# Designing a nanobody against a Klebsiella transcriptional regulator

The target is a putative transcriptional regulator from Klebsiella, possibly a single domain of it.

Target sequence: MPGSDYFGATKTWEHLGEVQSEVVRFEVRFPSDKEQSSLLIDADAPVYDFVRLRLLNGEPVSLDLTVMPVGLVPGLNKSHLESSVFRYIQETLGLKLMGSYRVVRAMKPDELDKLHLHCDLTDPVLEVEQVIYLEDGTPLEYAHCHYRYDHGGIILVNNG

The binder is a nanobody (VHH) of 117 residues, which starts as: EVQLVESGGGLVQTGGSLRLSCTASGSISSFVAMGWYRQVPGTQYELVAGILSNGDTRYEDSVKGRFTISRDNAKNTLYLQMNSLKPEDTGMYYCAGLLFTGSSYSWGQGTQVTVSS

This is the structural model for those sequences.
Amino acid sequence: MPGSDYFGATKTWEHLGEVQSEVVRFEVRFPSDKEQSSLLIDADAPVYDFVRLRLLNGEPVSLDLTVMPVGLVPGLNKSHLESSVFRYIQETLGLKLMGSYRVVRAMKPDELDKLHLHCDLTDPVLEVEQVIYLEDGTPLEYAHCHYRYDHGGIILVNNG
Amino acid sequence: EVQLVESGGGLVQTGGSLRLSCTASGSISSFVAMGWYRQVPGTQYELVAGILSNGDTRYEDSVKGRFTISRDNAKNTLYLQMNSLKPEDTGMYYCAGLLFTGSSYSWGQGTQVTVSS
């Protein structure tokens, strides 16, 4: 999409209503093997592990499970998570985002989806598994974004 | 800038124990992560043990159950207790840490551990 805020749920959904974010979890921990390979980091590199519930006009729309290397995003705190993590990264830290790699799946809701997105066992969930990169190719974010079937979708345009 | 200084290395026989200490010129509580690294001649540096500000730890597989990392904020010191030492543990051991506000690790000068047969 055109615009300077291509990355970030706040800017993505502002045209549809008021966007809010609730922090479900915010921790620092050592990375898993999958996170090490996805972020190209070693086992000793600490990561932020945070979960945000995204609301549009008070309605839960997505649950974002995010992992970022602490060393790339020093000083990240809960206030950034409640407003805009990407604004902090781009405007305060001066880092430039370039691209992403995404895998999109239909799946059954997990326990966090049931609790925070209020999914029934029979409701499908759209999962977007992604890596977001800095302009120099360094992986910045490894995330799993879960959308309720009635609030999420992916638009793909093929200009052949 | 925060300086890290290691001590406690030396010569020990197989099966023996050593305790390494690392003191910081600033507050050790300013580090989000700290660890002990070693270099065996002809190899790359490897993490031996790491500890996060919340107390979570990680160990290299070959030292699990034998080595214990700990922090003592009151003494401003990071420790590595090394038990059941093997000749393969011989190497230069370094203390390193990442500040909450930093983007790169601070490193000490190293302390030699030599385990004789």
């Amino acid at each position: 999409m055109p615009g300077s805020d291509y990355f970030g749920a706040t800017k993505t959904w502002e045209h549809l209503g008021e966007v809010q974010s609730e922090v479900v979890r915010f921790e620092v921990r050592f990375p898993s093997d999958k996170e090490q390979s996805s972020l190209l980091i070693d086992a000793d590199a600490p990561v932020y592990d945070f979960v945000r519930l995204r609301l549009l006009n008070g309605e839960p729309v997505s649950l974002d499970l995010t992992v970022m290397p602490v060393g790339l995003v020093p000083g990240l705190n809960k206030s950034h998570l409640e407003s805009s993590v990407f604004r902090y990264i781009q405007e305060t830290l001066g880092l430039k985002l370039m691209g992403s790699y995404r895998v999109v799946r239909a799946m059954k809701p997990d326990e966090l989806d049931k609790l925070h997105l209020h999914c029934d066992l029979t409701d499908p969930v759209l999962e977007v598994e992604q890596v977001i990169y800095l302009e120099d190719g360094t992986p910045l974010e490894y995330a799993h974004c879960h959308y309720r079937y009635d609030h999420g979708g992916i638009i793909l345009v093929n200009n052949g | 800038e925060v300086q890290l200084v290691e001590s406690g290395g030396g010569l020990v026989q197989t099966g023996g124990s050593l305790r390494l200490s690392c003191t910081a010129s600033g507050s050790i509580s300013s580090f989000v992560a700290m660890g002990w690294y070693r270099q065996v001649p002809g190899t790359q540096y490897e993490l031996v043990a790491g500890i996060l500000s919340n107390g979570d730890t990680r160990y290299e597989d070959s030292v699990k159950g034998r080595f214990t990392i700990s922090r003592d904020n009151a003494k401003n010191t990071l420790y590595l207790q090394m038990n059941s030492l093997k000749p393969e543990d011989t190497g230069m051991y370094y203390c390193a840490g990442l500040l909450f506000t930093g983007s790169s690790y601070s490193w000490g000068q190293g302390t030699q551990v030599t385990v004789s047969s």

The site on the target combines strand residues Val28, Arg29 and Tyr48, helix residues Val70 and Gly71, and loops carrying Phe30, Ala43 to Pro46, Pro74 and Gly75. Numbering is sequential along each chain and follows no antibody scheme.

All structures and binding outcomes here are computed, and none has been checked by experiment. Each candidate is made from the template, meaning the best design so far, and compared with it.

## Thr57 to Asp and Leu98 to Gly

Q: What do Thr57 to Asp and Leu98 to Gly do to the strength of the complex?

A: They greatly weaken it in the prediction, so neither is kept. In the template, Leu98 in CDR3 rests against target Pro46, while Thr57 in CDR2 only grazes target Phe30. The candidate cannot be placed reliably. Losing the leucine side chain is a plausible cause, but this pair alone cannot establish that.

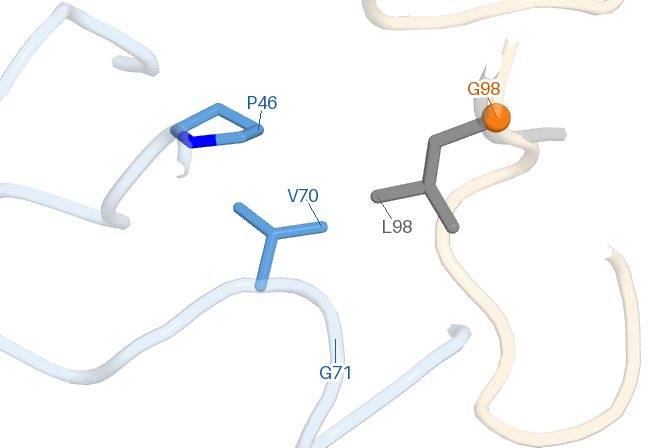
Leu98 to Gly, overlaid on the earlier pose, with the old side chain gray, the new residue orange and target Pro46, Val70 and Gly71 blue. Throughout, dashed lines are the polar contacts of just the one model drawn; the discussion ignores those that don't recur across predictions.

## Tyr105 to Arg

Q: Does Tyr105 to Arg affect how the nanobody binds the target?

A: It seems to: predicted binding weakens, and the template stands. Tyr105 in CDR3 hydrogen-bonds to the backbone of target Asp44. With arginine the pose is uncertain, leaving no new contacts to interpret.

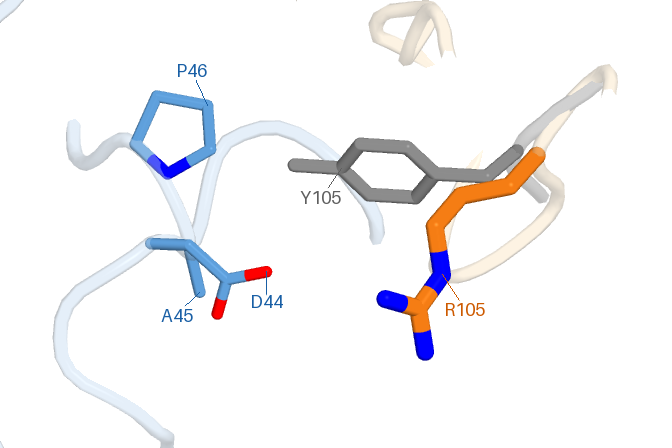
Tyr105 to Arg, overlaid on the earlier pose, with target Asp44, Ala45 and Pro46.

## Ile51 to Leu and Ser103 to Asp

Q: What's the verdict on Ile51 to Leu with Ser103 to Asp?

A: Unfavourable, with much weaker modelled binding, so both are dropped. Ile51 in CDR2 brushes target Phe30, and Ser103 in CDR3 brushes target Gly71. The candidate has no dependable pose, and such light contacts do not explain the loss.

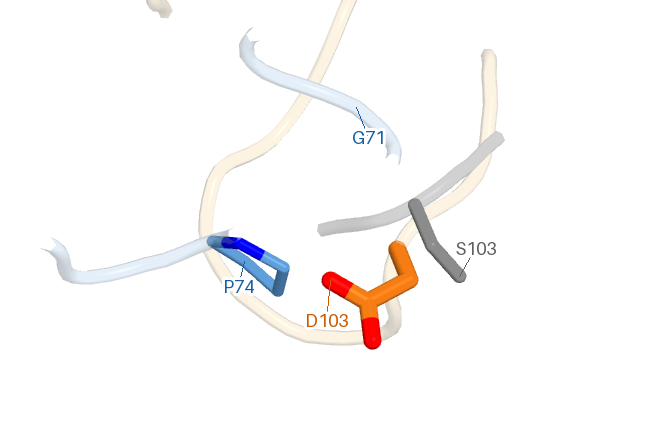
Ser103 to Asp, overlaid on the earlier pose, with target Gly71 and Pro74.

## Leu99 to Arg

Q: Is binding preserved, improved or reduced following Leu99 to Arg?

A: Improved in the prediction, and Arg99 enters the template. Neither residue at this CDR3 position keeps steady contact with the target, so contacts do not account for the gain. Arginine may suit the solvent better or influence the loop's shape.

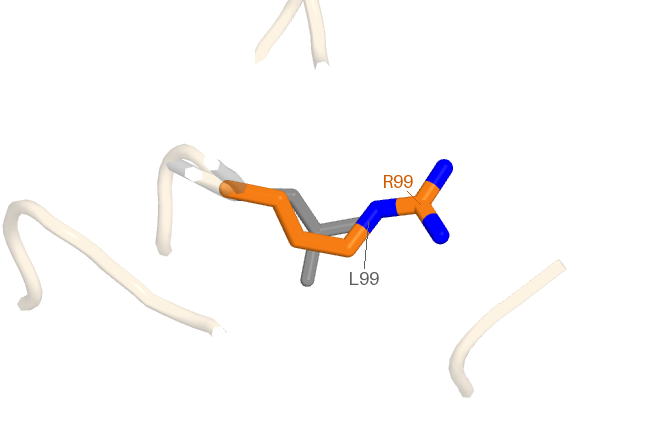
Leu99 to Arg, with no target residue near enough to draw.

## Arg58 to Asp

Q: What does Arg58 to Asp do to the strength of the complex?

A: It is predicted to weaken it sharply and is discarded. Arg58 in CDR2 lies against target Phe30 and Ala43 and hydrogen-bonds to the target backbone at Pro31 and Ala43. No trustworthy pose emerges with aspartate, which is probably too short for that packing and cannot donate those bonds.

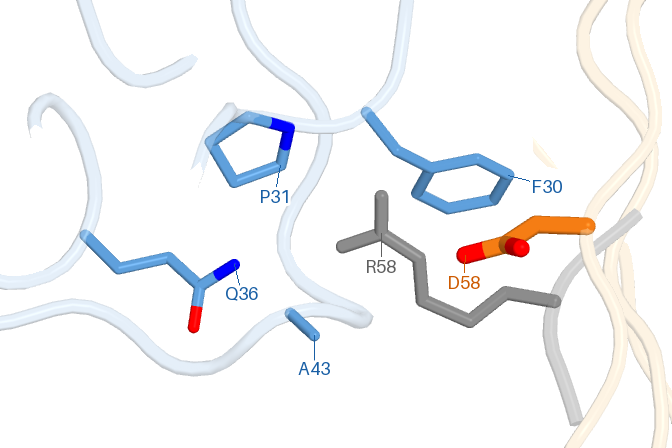
Arg58 to Asp, with target Phe30, Pro31, Gln36 and Ala43.

## Leu52 to Gly

Q: Does Leu52 to Gly affect binding?

A: It seems to: computed binding falls steeply, so leucine stays. Leu52 in CDR2 sits against target Arg29 and Phe30, and the candidate's placement is unreliable. Glycine removes a hydrophobic side chain and can loosen a loop, either of which could matter.

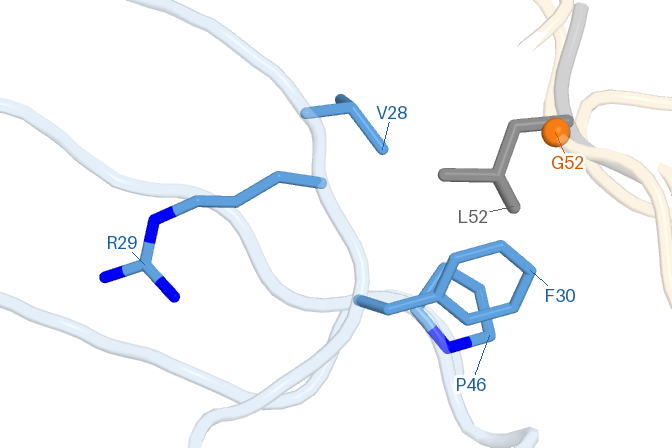
Leu52 to Gly, overlaid on the earlier pose, with target Val28, Arg29, Phe30 and Pro46.

## Thr57 to Asp

Q: What's the verdict on Thr57 to Asp alone?

A: Neutral. Predicted binding is about the same, and the template keeps threonine. Both residues merely skim target Phe30. This points to Leu98 to Gly as the likely problem in the first candidate.

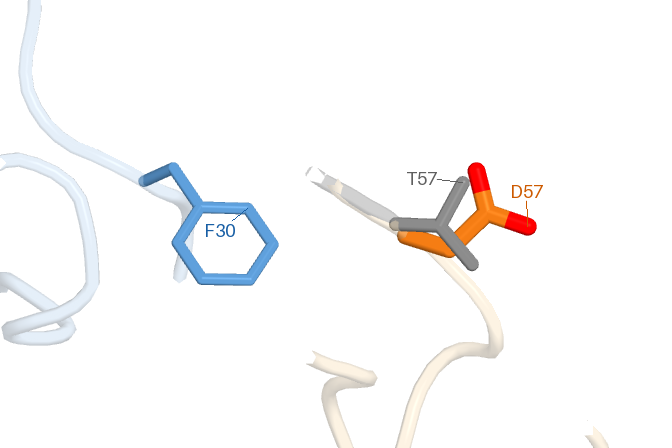
Thr57 to Asp, with target Phe30.

## Arg58 to Lys and Leu98 to Glu

Q: Is binding preserved, improved or reduced following Arg58 to Lys and Leu98 to Glu?

A: Greatly reduced in the model, and the pair is set aside. In the template, Arg58 engages target Phe30, Pro31 and Ala43, and Leu98 covers target Pro46. The candidate finds no convincing pose. Lysine offers fewer hydrogen bonds, and glutamate brings charge to a nonpolar contact, so either could contribute.

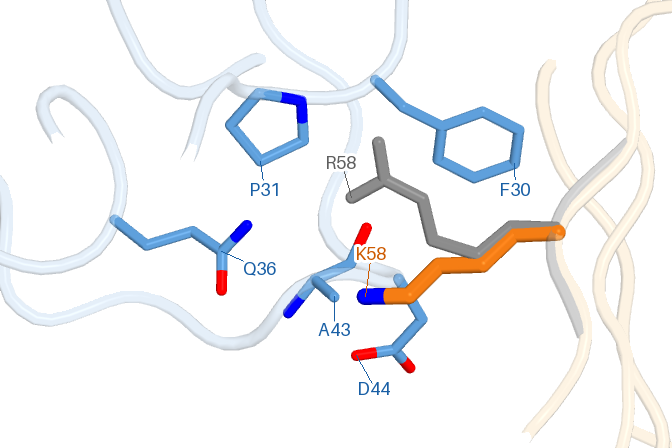
Arg58 to Lys, overlaid on the earlier pose, with target Phe30, Pro31, Ala43 and Asp44.

## Ala33 to Tyr and Arg58 to Lys

Q: What do Ala33 to Tyr and Arg58 to Lys do to the strength of the complex?

A: They are predicted to strengthen it, and both join the template. In CDR1, Ala33 meets only target Pro46, whereas tyrosine also reaches target Phe30 and Asp44. Binder Lys58 retains the packing against target Phe30 and Ala43 but loses arginine's hydrogen bonds to the backbone.

The broader aromatic contact may drive the gain, though neither change is tested alone. Since lysine is acceptable here, glutamate becomes the likelier culprit in the previous candidate.

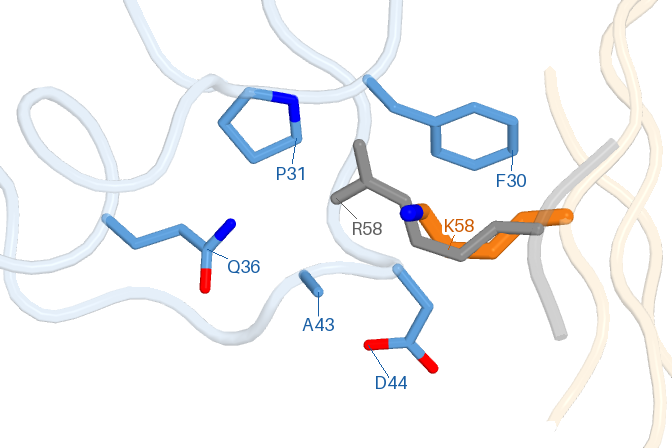
Arg58 to Lys, with target Phe30, Pro31, Ala43 and Asp44.

## Thr101 to Trp

Q: Does Thr101 to Trp affect how the nanobody binds?

A: It seems to: expected binding is far weaker, so threonine remains. Thr101 in CDR3 lightly touches target Pro74 and Gly75. The tryptophan candidate has no reliable placement, perhaps because its large rings lack room there.

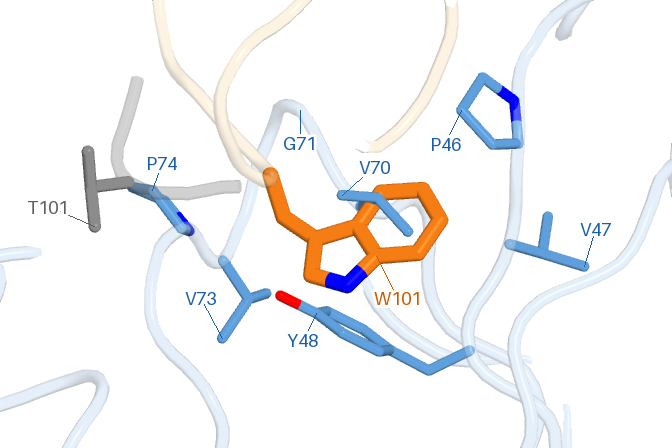
Thr101 to Trp, overlaid on the earlier pose, with target residues including Pro46, Tyr48, Val70 and Pro74.

## Asn54 to Pro

Q: What's the verdict on Asn54 to Pro?

A: Unfavourable, with a large predicted loss, and the template is unchanged. Asn54 in CDR2 hydrogen-bonds to the backbone of target Val28, which proline only grazes. Proline cannot donate a hydrogen bond and may also distort the loop.

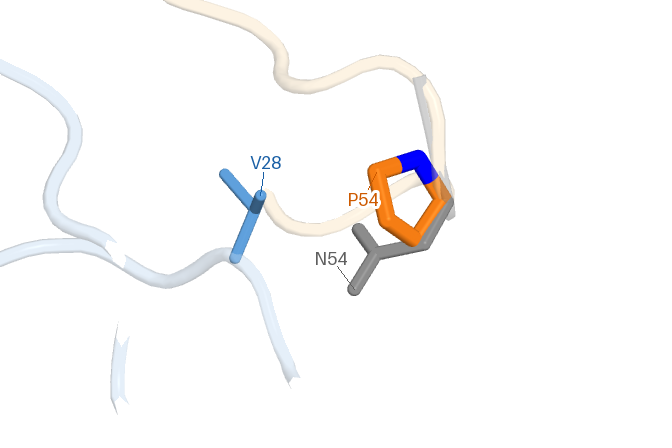
Asn54 to Pro, with target Val28.

## Leu98 to Ile

Q: Is binding preserved, improved or reduced following Leu98 to Ile?

A: Heavily reduced in the prediction, so leucine is retained. Leucine nestles against target Pro46, while isoleucine makes only glancing contact with target Pro46 and Gly71. The two are equal in size but branch differently, suggesting that shape matters here as well as hydrophobicity.

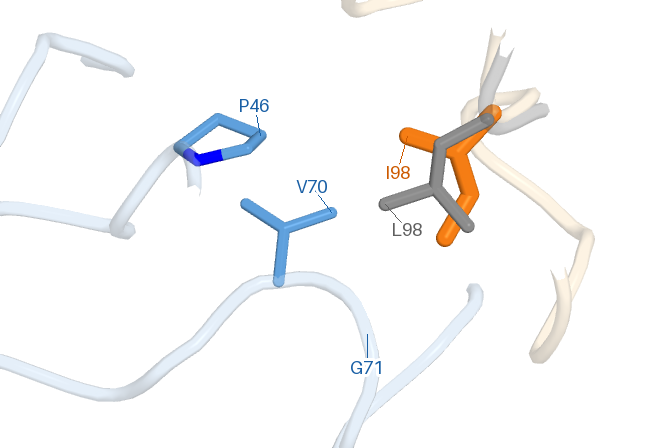
Leu98 to Ile, with target Pro46, Val70 and Gly71.

## Tyr33 to Ile

Q: What does Tyr33 to Ile do to the strength of the complex?

A: It severely weakens the modelled complex, and tyrosine stays. Isoleucine still meets target Phe30 and Pro46 but loses tyrosine's contact with target Asp44. The ring's reach and flat face probably fill this space better.

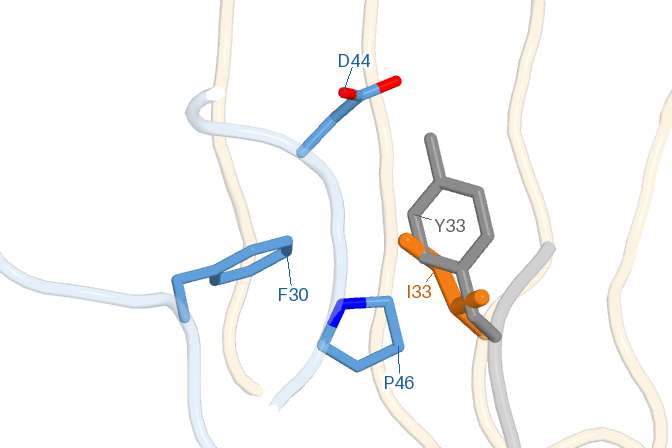
Tyr33 to Ile, with target Phe30, Asp44 and Pro46.

## Thr101 to His

Q: Does Thr101 to His affect binding?

A: It seems to: predicted binding drops a long way, and the change is rejected. Histidine presses against target Gly75, where threonine only brushes target Pro74 and Gly75. Closer contact alone does not explain a loss, but as with tryptophan, a ring may be too bulky here.

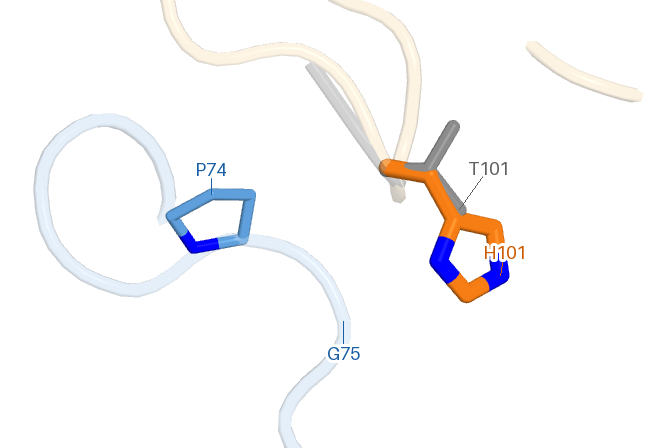
Thr101 to His, with target Pro74 and Gly75.

## Asp56 to Asn and Thr101 to Asn

Q: What's the verdict on Asp56 to Asn with Thr101 to Asn?

A: Unfavourable, with weaker computed binding, so neither is adopted. Before and after, position 56 in CDR2 skims target Phe30, and binder position 101 skims target Pro74 and Gly75. The contacts reveal neither the reason nor which change is responsible.

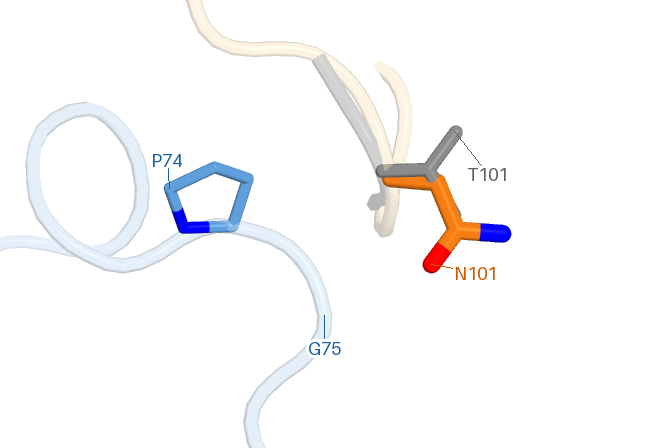
Thr101 to Asn, with target Pro74 and Gly75.

## Tyr105 to Arg on the current template

Q: Is binding preserved, improved or reduced following Tyr105 to Arg on this template?

A: Improved in the prediction, and arginine is carried forward. Binder Tyr105 now only grazes target Asp44, Ala45 and Pro46. Arginine forms a salt bridge with target Asp44 and hydrogen-bonds to its backbone, a good match for an acidic loop.

The same change fares worse on the starting design. The template has since gained Tyr33, Lys58 and Arg99, so its value apparently depends on one or more of these.

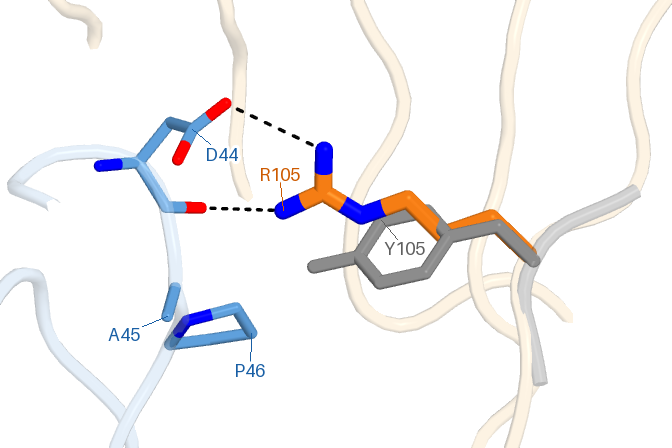
Tyr105 to Arg, with target Asp44, Ala45 and Pro46.

## The final design and what the target wants

The best design carries Ala33 to Tyr, Arg58 to Lys, Leu99 to Arg and Tyr105 to Arg. It is predicted to bind far better than the start, with a confidently modelled interface.

Final sequence: EVQLVESGGGLVQTGGSLRLSCTASGSISSFVYMGWYRQVPGTQYELVAGILSNGDTKYEDSVKGRFTISRDNAKNTLYLQMNSLKPEDTGMYYCAGLRFTGSSRSWGQGTQVTVSS

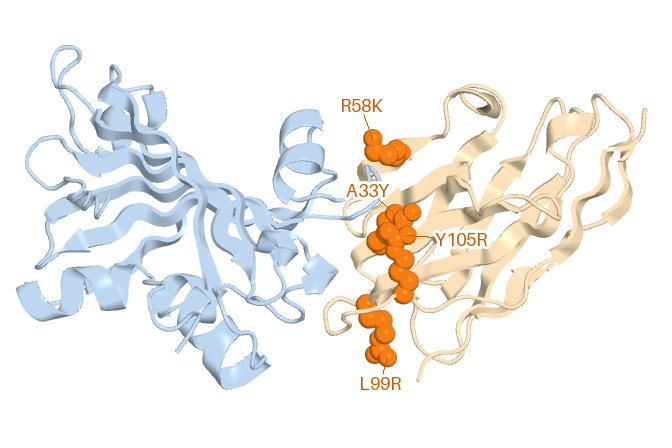
The whole final complex, with the target pale blue, the binder pale orange and side chains that differ from the start as orange spheres.

The predictions favor well-shaped packing around target Phe30 and Pro46. On the binder, that means tyrosine at 33, leucines at 52 and 98, and a long, positive side chain at 58.

They also favor polar anchors: binder Asn54 for the backbone of target Val28 and, with the other changes present, binder Arg105 for target Asp44. Binder Arg99 helps without steady contact. Untested binder residues complete the interface, with framework Tyr37 and Leu47 meeting target Asp44, Val32 meeting target Val28, and the Phe100 backbone bonding to target Gly75.

On the binder, the predictions argue against glycine at 52, proline at 54, aspartate at 58, isoleucine at 33 and bulky rings in place of Thr101. They also discourage replacing Leu98, even with a residue as similar as isoleucine.